User: The SMI1/KNR4 family protein from Streptomyces offers a binder a mixed surface. A loop carries greasy side chains (Leu14, Phe15, Ile17, Pro18, Leu20) and exposed backbone around a charged Arg19, and it is flanked by helices bearing Phe47, Leu50, Leu146 and Ile150 beside Glu46 and His43. How does a small helical protein satisfy both the grease and the polar groups? These are the two chains.
Target: MRIREYLSETPVGLFPIPRLHTPAGQEEVVALEQRSGQPLEPHYREFLSLTDGVDGFYLTMPIFGCKDWQEGGRAFSALRFLEALRESDTPVDVGLSEDIGLFPISVSQDGSQGIFMLNATDMLPERFWWVGEGSSSFFGTFGDLLTYAIDPRSYTPRETMD
Starting binder, the first template: MEMDFAALLAFLLREGGENLSDRTQRFLREAAKEFEEVEEELEEVDDEDDEERREEIRFRMNMILLEAILPLIKRA

Co-folded model of the target and the binder:
Amino acid sequence: MRIREYLSETPVGLFPIPRLHTPAGQEEVVALEQRSGQPLEPHYREFLSLTDGVDGFYLTMPIFGCKDWQEGGRAFSALRFLEALRESDTPVDVGLSEDIGLFPISVSQDGSQGIFMLNATDMLPERFWWVGEGSSSFFGTFGDLLTYAIDPRSYTPRETMD
Amino acid sequence: MEMDFAALLAFLLREGGENLSDRTQRFLREAAKEFEEVEEELEEVDDEDDEERREEIRFRMNMILLEAILPLIKRA
Repeated sequence: MRIREYLSETPVGLFPIPRLHTPAGQEEVVALEQRSGQPLEPHYREFLSLTDGVDGFYLTMPIFGCKDWQEGGRAFSALRFLEALRESDTPVDVGLSEDIGLFPISVSQDGSQGIFMLNATDMLPERFWWVGEGSSSFFGTFGDLLTYAIDPRSYTPRETMD
Repeated sequence: MEMDFAALLAFLLREGGENLSDRTQRFLREAAKEFEEVEEELEEVDDEDDEERREEIRFRMNMILLEAILPLIKRA
């Protein structure tokens, strides 16, 4: 989305100063895989080896790194959104099973949107789900997610899995 | 610990530069230069009434970051 269009539709001051983080170490990535209960999606895993998350990915939404799940880390705030999402009809309405594995990799500051890595054992072709504020978008890889965030016209996500 | 964007790009070019085309390497060096220039623009905006300009600069910084990272993760 071009900034001029964005500013005409969105309150001023939503972009944080963009920040990269020290690359995640191998031990930190293994710990994150254990927390998620699965191997990380390969593009997301590579991303963490370059930077342990990023601030300013999209509006108030960061991409979580390994350190965001340590004690006092910001990623735990996404669990509230996940809980609300599980209690809603939204996953079933977009063609996901009620017990689909969802591991949060982002949440907006106001808790209105989230991005999840889907569990690989569910055998879905898409591995990422960006959901909230009446929208649903599925992405094949973390690279597809980034491609879309950079230029929505360069990637057309599916809205449902039916 | 946070890391300066130019330092991160220099690190990434050192770690993976031999697998990147000359065009890609040139693109990443230009992205680092552009990011530094845009960062200086943000530091020089002192007019509180120019919030649109601040948001534009931050948006450009975000796009430069994501555009630099994308080709690097896709080679995995």

Advisor: By testing substitutions one mutant at a time against the best design so far. Every structure here, and every gain, loss or tie, is a computed estimate, not a measurement.

User: Start with Glu51 to Gln, in the binder's helix 3. Glu51 only grazes the target's Val12. Would one anticipate the mutant to bind less well than the template?

Advisor: No, comparable binding is predicted, so the template stays. Gln51 grazes Val12 just as Glu51 did. Elsewhere, the binder's Asn62 loses a hydrogen bond to the backbone of the target's Gly56, while neighbours gain packing on Ile3, Tyr6 and Leu7. Removing a charge probably matters little where the side chain has so little contact.

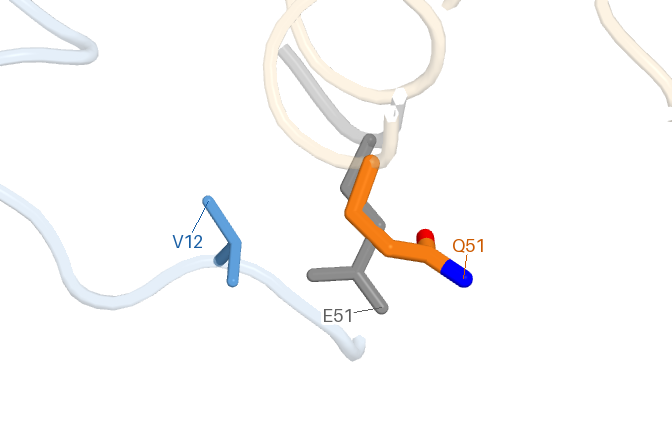
Glu51 to Gln on the binder, with the target's Val12. Throughout, dashed lines are the polar contacts of just the one model drawn; the text counts only contacts that most of the models share.

User: Next is Glu55 to Asn, also in helix 3. Glu55 packs on the target's Gly13 and Phe15, and its side chain hydrogen-bonds to the backbone of both. In which direction does this push binding?

Advisor: Upward, by prediction, and this mutant becomes the template. Asn55 keeps both backbone hydrogen bonds and now packs on the target's Leu7, Leu14 and Phe15. Because this is the only substitution, the gain belongs to it. A likely reason is that a neutral amide suits greasy surroundings better than a full charge. Nearby, the binder's Glu56 also forms a salt bridge with the target's Arg4.

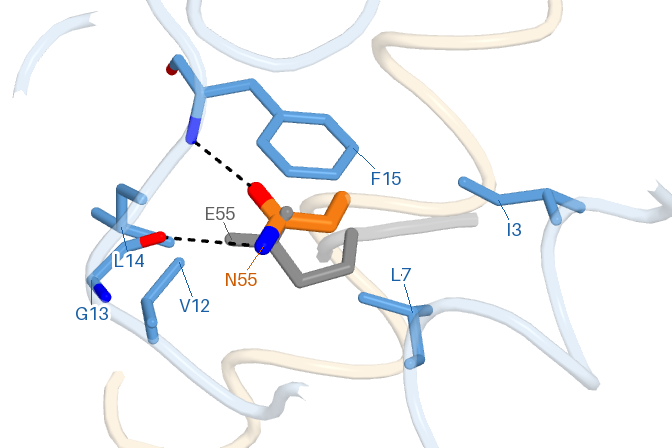
Glu55 to Asn on the binder, with the target's Ile3, Leu7, Val12, Gly13, Leu14 and Phe15.

User: Now a triple mutant: Phe5 to Ser in helix 1, with Leu65 to Phe and Glu67 to Trp in helix 3. Phe5 packs on the target's Leu20, Leu65 on Pro18, Leu20 and Val54, and Glu67 on Ile150. What does this do to affinity?

Advisor: It is predicted to lower it greatly, so the template is kept. None of the three new side chains can be placed reliably against the target, so there are no contacts to interpret. Swapping a greasy residue for a small polar one while adding two bulky aromatics may be too much at once, but the blame can't be divided among them.

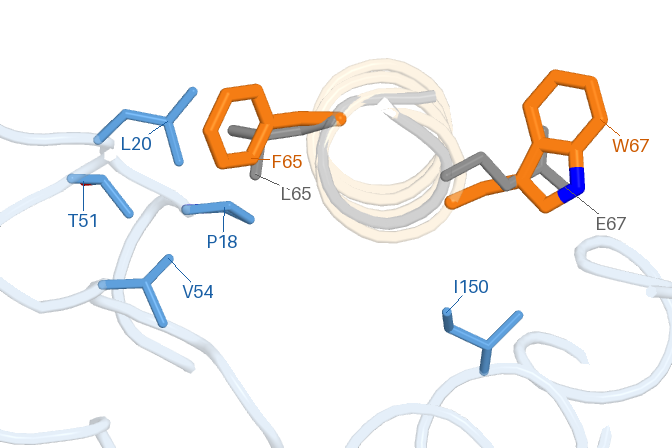
Leu65 to Phe and Glu67 to Trp on the binder, with the target's Pro18, Leu20, Thr51, Val54 and Ile150.

User: Consider Ala32 to Leu in helix 2, with Glu51 to Val and Leu65 to Ile in helix 3. Ala32 has no lasting contact, Glu51 now packs on the target's Leu14, and Leu65 covers Pro18, Leu20 and Val54. Does the mutant weaken or strengthen the association?

Advisor: Neither, according to the predictions, and the template stands. Leu32 still finds no partner, and Val51 still packs on Leu14. Ile65 keeps only Pro18, and the binder's Phe11 and Leu12 lose contacts with Pro23 and Leu50. The contacts don't explain why those losses cost so little.

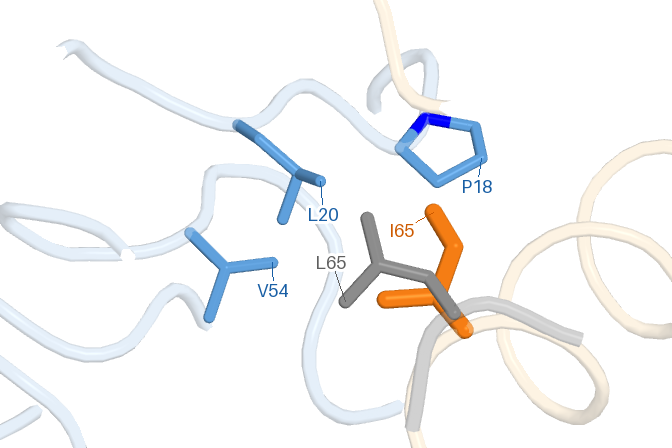
Leu65 to Ile on the binder, with the target's Pro18, Leu20 and Val54.

User: Take Glu2 to Asp in the binder's leading loop, plus Glu56 to Met and Ile69 to Val in helix 3. Glu2 forms a salt bridge with the target's Arg19, though it also sits near the target's Asp55. Glu56 pairs with Arg4, and Ile69 packs on Phe47. Would weaker binding than the template's be anticipated?

Advisor: Yes, weaker binding is predicted, and the template is unchanged. Asp2 merely brushes Arg19, Met56 packs on Ile3, Arg4 and Leu7, and Val69 keeps Phe47. Both salt bridges are gone, which may account for the drop, since the shorter Asp has less reach and Met has no charge. The three effects can't be separated.

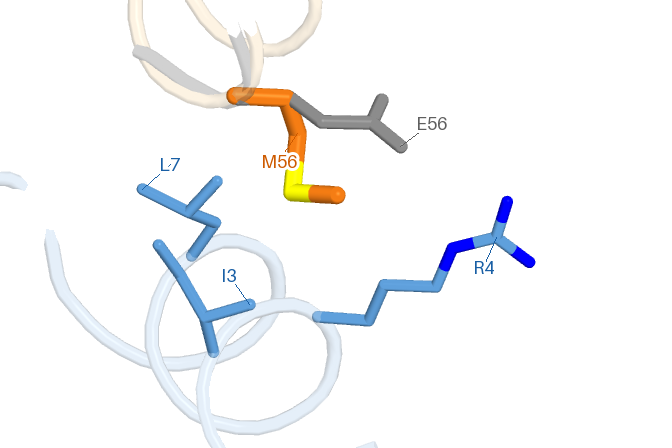
Glu56 to Met on the binder, with the target's Ile3, Arg4 and Leu7.

User: What about Gly16 to Arg in helix 1, with Phe59 to His and Asn62 to Ala in helix 3? Gly16 has no steady contact. Phe59 packs on the target's Ile3 and Leu59. Asn62 packs on Pro18 and Phe57 and hydrogen-bonds to the backbone of Gly56 and Phe57. Which way does binding move?

Advisor: Up, in the predictions, and this mutant is the new template. Arg16 lightly touches the target's Glu46, Ser49 and Leu50, His59 keeps Ile3, and Ala62 keeps only Pro18. A positive charge near Glu46 may help, but the group can't be untangled, and the gain comes despite Asn62's lost hydrogen bonds.

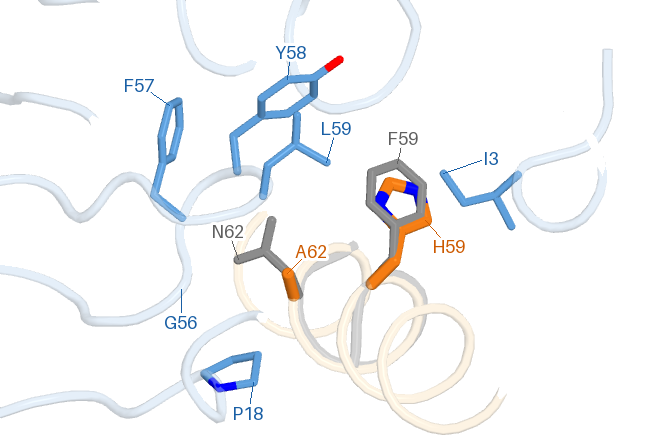
Asn62 to Ala and Phe59 to His on the binder, with the target's Ile3, Pro18, Gly56, Phe57, Tyr58 and Leu59.

User: On that template, try Arg16 to Lys in helix 1 and Glu52 to Arg in helix 3. Arg16 lightly touches Glu46, Ser49 and Leu50, while Glu52 packs on the target's Leu7. What happens to affinity?

Advisor: Nothing meaningful is expected; it holds steady, and so does the template. Lys16 grazes only Leu50, and Arg52 packs on Leu7 and Ser8. Lys preserves the positive charge at position 16, which may be why the pair is tolerated.

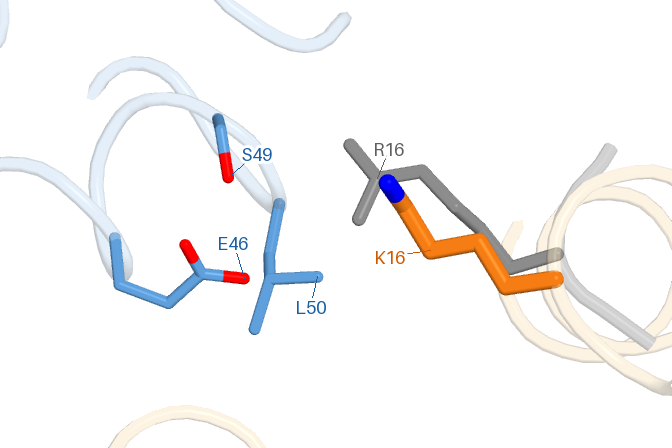
Arg16 to Lys on the binder, with the target's Glu46, Ser49 and Leu50.

User: Then Arg16 to Gly in helix 1, Leu42 to Val in helix 2 and His59 to Arg in helix 3. Arg16 has those same light contacts, Leu42 packs on the target's Ile17, and His59 on Ile3. Is the association weakened or strengthened?

Advisor: Weakened, the predictions say, so the template remains. Gly16 and Val42 contact nothing steadily. Arg59 packs on the target's Tyr58 and hydrogen-bonds to the backbone of Ala149 and Ile150, yet the mutant still falls. Losing the side chain at 16 and greasy bulk at 42 may outweigh those new bonds, though no single substitution is isolated.

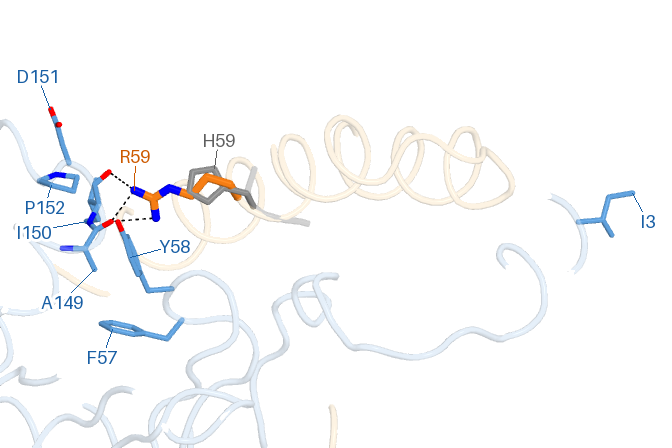
His59 to Arg on the binder, with the target's Ile3, Phe57, Tyr58, Ala149, Ile150, Asp151 and Pro152.

User: Now Met1 to Ser in the leading loop and Ile69 to Leu in helix 3. Met1 makes a backbone hydrogen bond to the target's His21, and Ile69 packs on Phe47. Would this mutant be expected to bind less well than the template?

Advisor: No, better binding is predicted, and it becomes the template. Ser1 keeps the bond to His21 and adds one between its backbone and that of Thr22. Leu69 packs on Thr51 as well as Phe47. Leu's differently shaped greasy side chain may fit here, but the two substitutions share the credit.

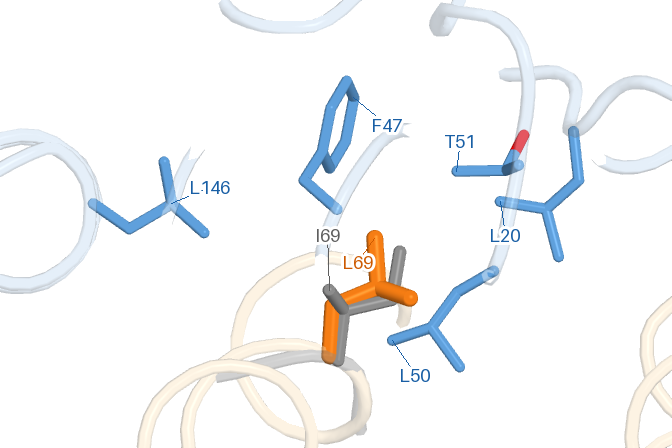
Ile69 to Leu on the binder, with the target's Leu20, Phe47, Leu50, Thr51 and Leu146.

User: Three in helix 3: Arg54 to Ala, Met63 to Val and Lys74 to Glu. Arg54 packs on the target's Leu14, Met63 on Ile150, and Lys74 lightly touches His43, Gly143 and Thr147. Which way does binding go?

Advisor: Nowhere, by prediction; the template keeps its place. Ala54 and Val63 only graze their old partners, and Glu74 grazes His43 and Gly143. The binder's Leu70 also loses Thr147 and Ile150, while its Asp47 and Glu51 gain packing on Leu14. Those gains may offset the losses, but that is uncertain.

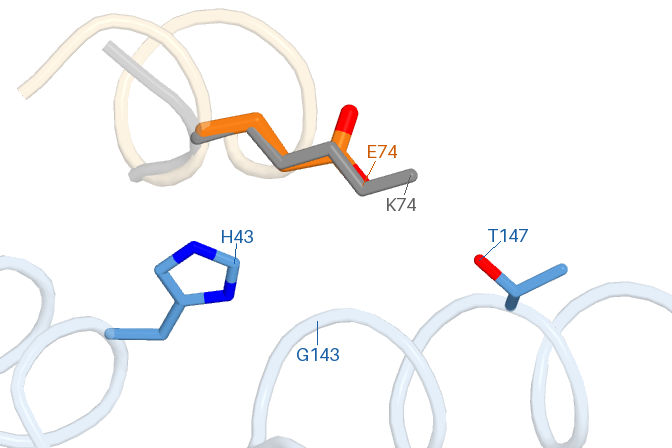
Lys74 to Glu on the binder, with the target's His43, Gly143 and Thr147.

User: Next, Met3 to Leu in the leading loop, Glu18 to Arg in helix 1 and Glu56 to Val in helix 3. Met3 packs on the target's Leu20, His21, Thr22 and Pro23 and pairs backbone to backbone with Leu20. Glu18 touches nothing steadily, and Glu56 holds its salt bridge with Arg4. What does this do to affinity?

Advisor: It is predicted to lower it, and the template stays. Leu3 keeps the backbone pairing but loses the side-chain packing. Arg18 still has no partner, and Val56 just grazes Arg4 and Leu7. Lost packing and a lost charge pair are both plausible causes, and the mutant can't tell them apart.

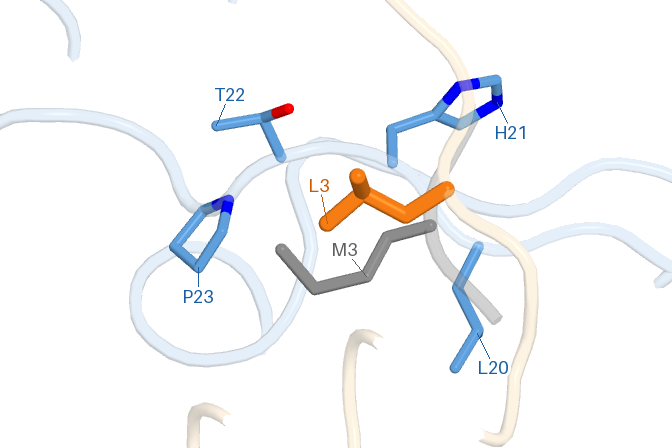
Met3 to Leu on the binder, with the target's Leu20, His21, Thr22 and Pro23.

User: Try Arg16 to Tyr in helix 1, with Met63 to Glu and Leu70 to Ala in helix 3. In this template Arg16 hydrogen-bonds to the target's Ser49, through both backbone and side chain. Met63 packs on Ile150, and Leu70 on Gly143, Thr147 and Ile150. Does the mutant bind more weakly or more strongly?

Advisor: More weakly, according to the predictions, so the template holds. Tyr16 has no steady contact, Glu63 grazes Ile150, and Ala70 grazes Leu146 and Ile150. The binder's Lys74 gains a hydrogen bond to Thr147. Trimming Leu70 and putting a charge beside Ile150 both remove greasy contact, a likely but shared cause.

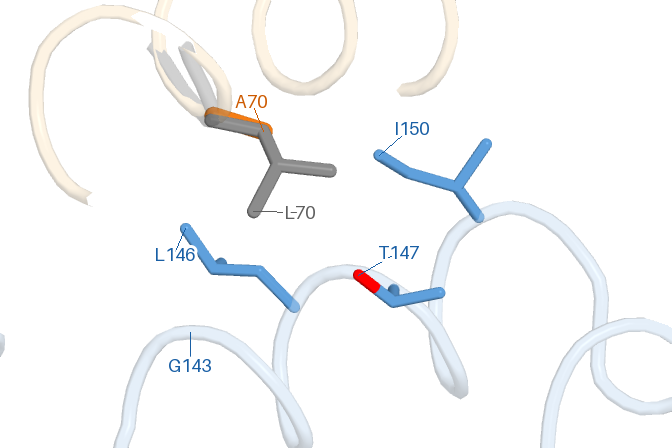
Leu70 to Ala on the binder, with the target's Gly143, Leu146, Thr147 and Ile150.

User: Now Glu2 to Gln in the loop, Leu12 to Tyr in helix 1 and Ile73 to Trp in helix 3. Glu2 has its salt bridge with Arg19, Leu12 packs on Leu50, and Ile73 packs on His43, Phe47 and Phe142. Is weaker binding than the template's to be expected?

Advisor: Yes, weaker binding is predicted, and the template is retained. Trp73 gains a hydrogen bond to the backbone of His43 and packs on His43, Glu46, Leu50, Phe142, Gly143 and Leu146. Tyr12 keeps Leu50, but Gln2 touches nothing steadily, and Met3 loses His21 and Pro23. Without its charge, residue 2 can't pair with Arg19, which may outweigh Trp73's extra contacts.

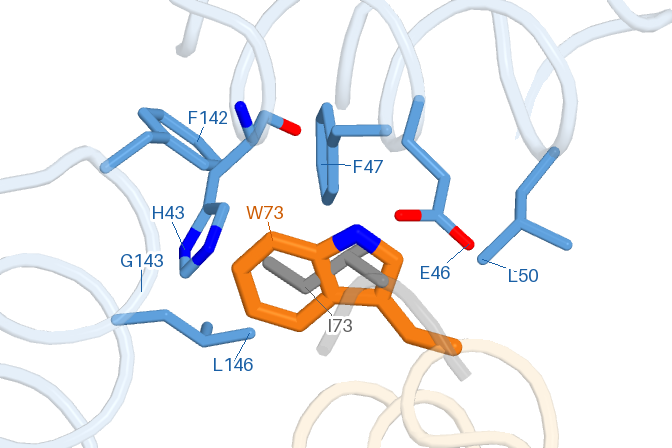
Ile73 to Trp on the binder, with the target's His43, Glu46, Phe47, Leu50, Phe142, Gly143 and Leu146.

User: Consider Leu8 to Phe in helix 1, Leu72 to Val in helix 3 and Ala76 to Ser in the trailing loop. Leu8 packs on the target's Leu20 and Leu50, Leu72 on Leu50, and Ala76 on Glu46. In which direction does binding go?

Advisor: Upward, the predictions suggest, and this mutant becomes the template. Phe8 and Val72 keep their partners, while Ser76 loses Glu46. The binder's Phe11 now reaches Leu50 and its Leu70 reaches Leu146, though Leu12 lets go of Leu50. A larger aromatic at position 8 may cover the greasy patch better, but the credit is shared.

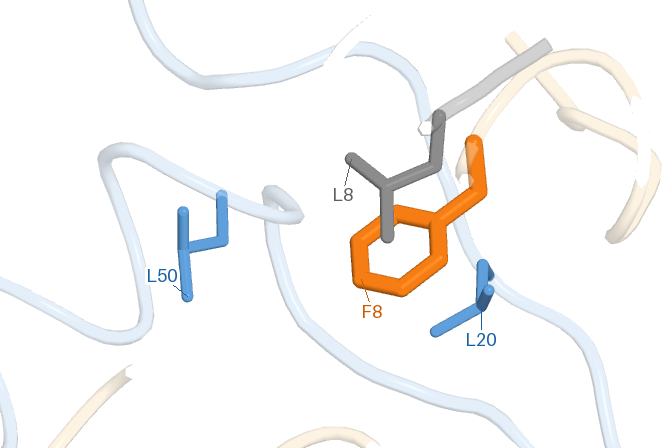
Leu8 to Phe on the binder, with the target's Leu20 and Leu50.

User: From there, Phe8 to Glu in helix 1, with Ala62 to Ser and Leu70 to Gln in helix 3. Phe8 packs on Leu20 and Leu50, Ala62 on Pro18, and Leu70 on Gly143, Leu146, Thr147 and Ile150. What becomes of affinity?

Advisor: It is predicted to drop sharply, and the template stays. Glu8 forms a salt bridge with Arg4, Ser62 hydrogen-bonds to the backbone of Gly56 and Phe57, and Gln70 hydrogen-bonds to Thr147 but packs only on Ile150. The whole binder shifts, and Glu2 loses Arg19. Polar groups replacing two greasy side chains probably cost more than the new bonds return, though Ser62's share is unknown.

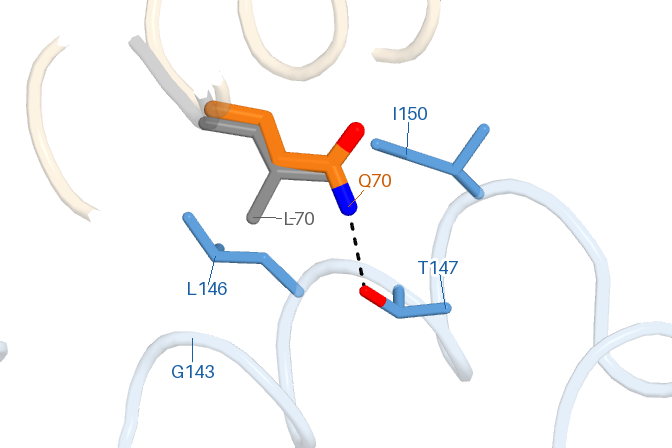
Leu70 to Gln on the binder, with the target's Gly143, Leu146, Thr147 and Ile150.

User: And Met3 to Ile in the leading loop with Phe8 to Val in helix 1? Met3 packs on Leu20, His21, Thr22 and Pro23 and pairs with the backbone of Leu20. Phe8 packs on Leu20 and Leu50. Is the association weaker or stronger?

Advisor: Much weaker, by prediction, so the template is kept. Ile3 retains the backbone pairing but packs only on His21 and Thr22, and Val8 keeps only Leu20. Both side chains are still greasy, so lost size and reach are the likelier problem, with the blame shared.

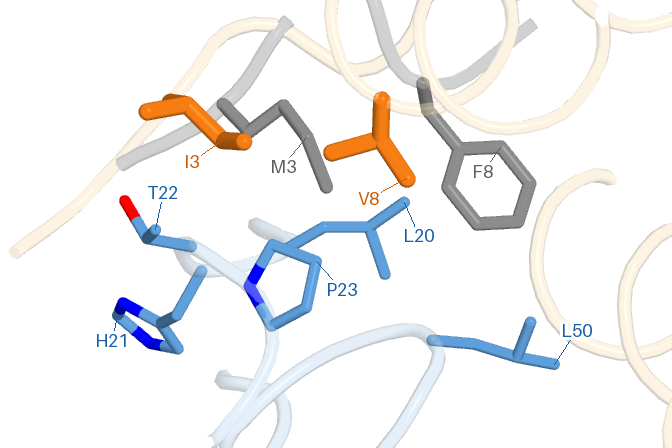
Met3 to Ile and Phe8 to Val on the binder, with the target's Leu20, His21, Thr22, Pro23 and Leu50.

User: Take Leu66 to Asn alone, in helix 3. Leu66 packs on the target's Phe57 and Ile150. Would this mutant bind less well than the template?

Advisor: No, comparable binding is predicted, and the template doesn't change. Asn66 packs on Phe57, Leu146 and Ile150 and hydrogen-bonds to the backbone of Phe57. That bond may repay the lost greasiness.

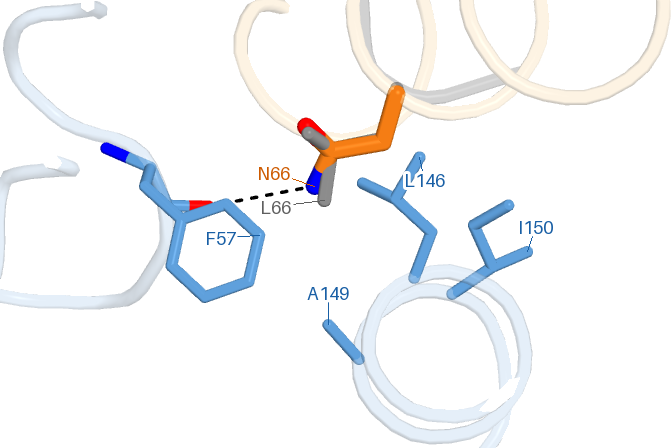
Leu66 to Asn on the binder, with the target's Phe57, Leu146, Ala149 and Ile150.

User: Which design stands as the overall best?

Advisor: The mutant that brought in Phe8, Val72 and Ser76, on top of Asn55, then Arg16, His59 and Ala62, then Ser1 and Leu69. It is predicted to bind far better than the starting design.
Best design: SEMDFAAFLAFLLRERGENLSDRTQRFLREAAKEFEEVEEELEEVDDEDDEERRNEIRHRMAMILLEALLPVIKRS

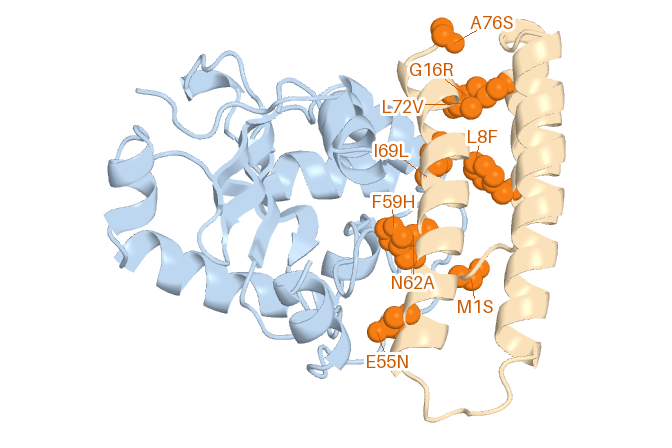
The whole complex, target pale blue and binder pale orange, with side chains that differ from the starting design as orange spheres.

User: So what does this target want from a binder?

Advisor: The predictions favor a greasy core with a few well-placed polar groups. Position 55 is the clearest case: Asn, tested alone, improves on Glu while still bonding to the backbone of Gly13 and Phe15. At position 66, also tested alone, Leu and Asn look equivalent.

The rest is less certain, because substitutions came in groups. Position 8 favors a large greasy side chain, ideally Phe, over Leu20 and Leu50; the mutants with Glu or Val there fall far. Position 70 favors Leu against Leu146, Thr147 and Ile150, since the mutants with Ala or Gln both lose. Position 69 seems to suit Leu, beside Phe47 and Thr51. Position 3 favors Met, as the mutants with Leu and Ile both fall.

Among the charges, Glu2 facing Arg19 looks worth keeping, since the mutants with Asp or Gln do worse. The same holds for Glu56 near Arg4, where Met and Val appear only in weaker mutants. Position 16 favors a positive side chain near Glu46 and Ser49: Arg or Lys, not Gly or Tyr.

Avoid putting charge or polarity into the greasy core on the strength of one new bond, and don't assume that more contacts mean tighter binding. Trp73 gains many, yet its mutant is still predicted to be weaker.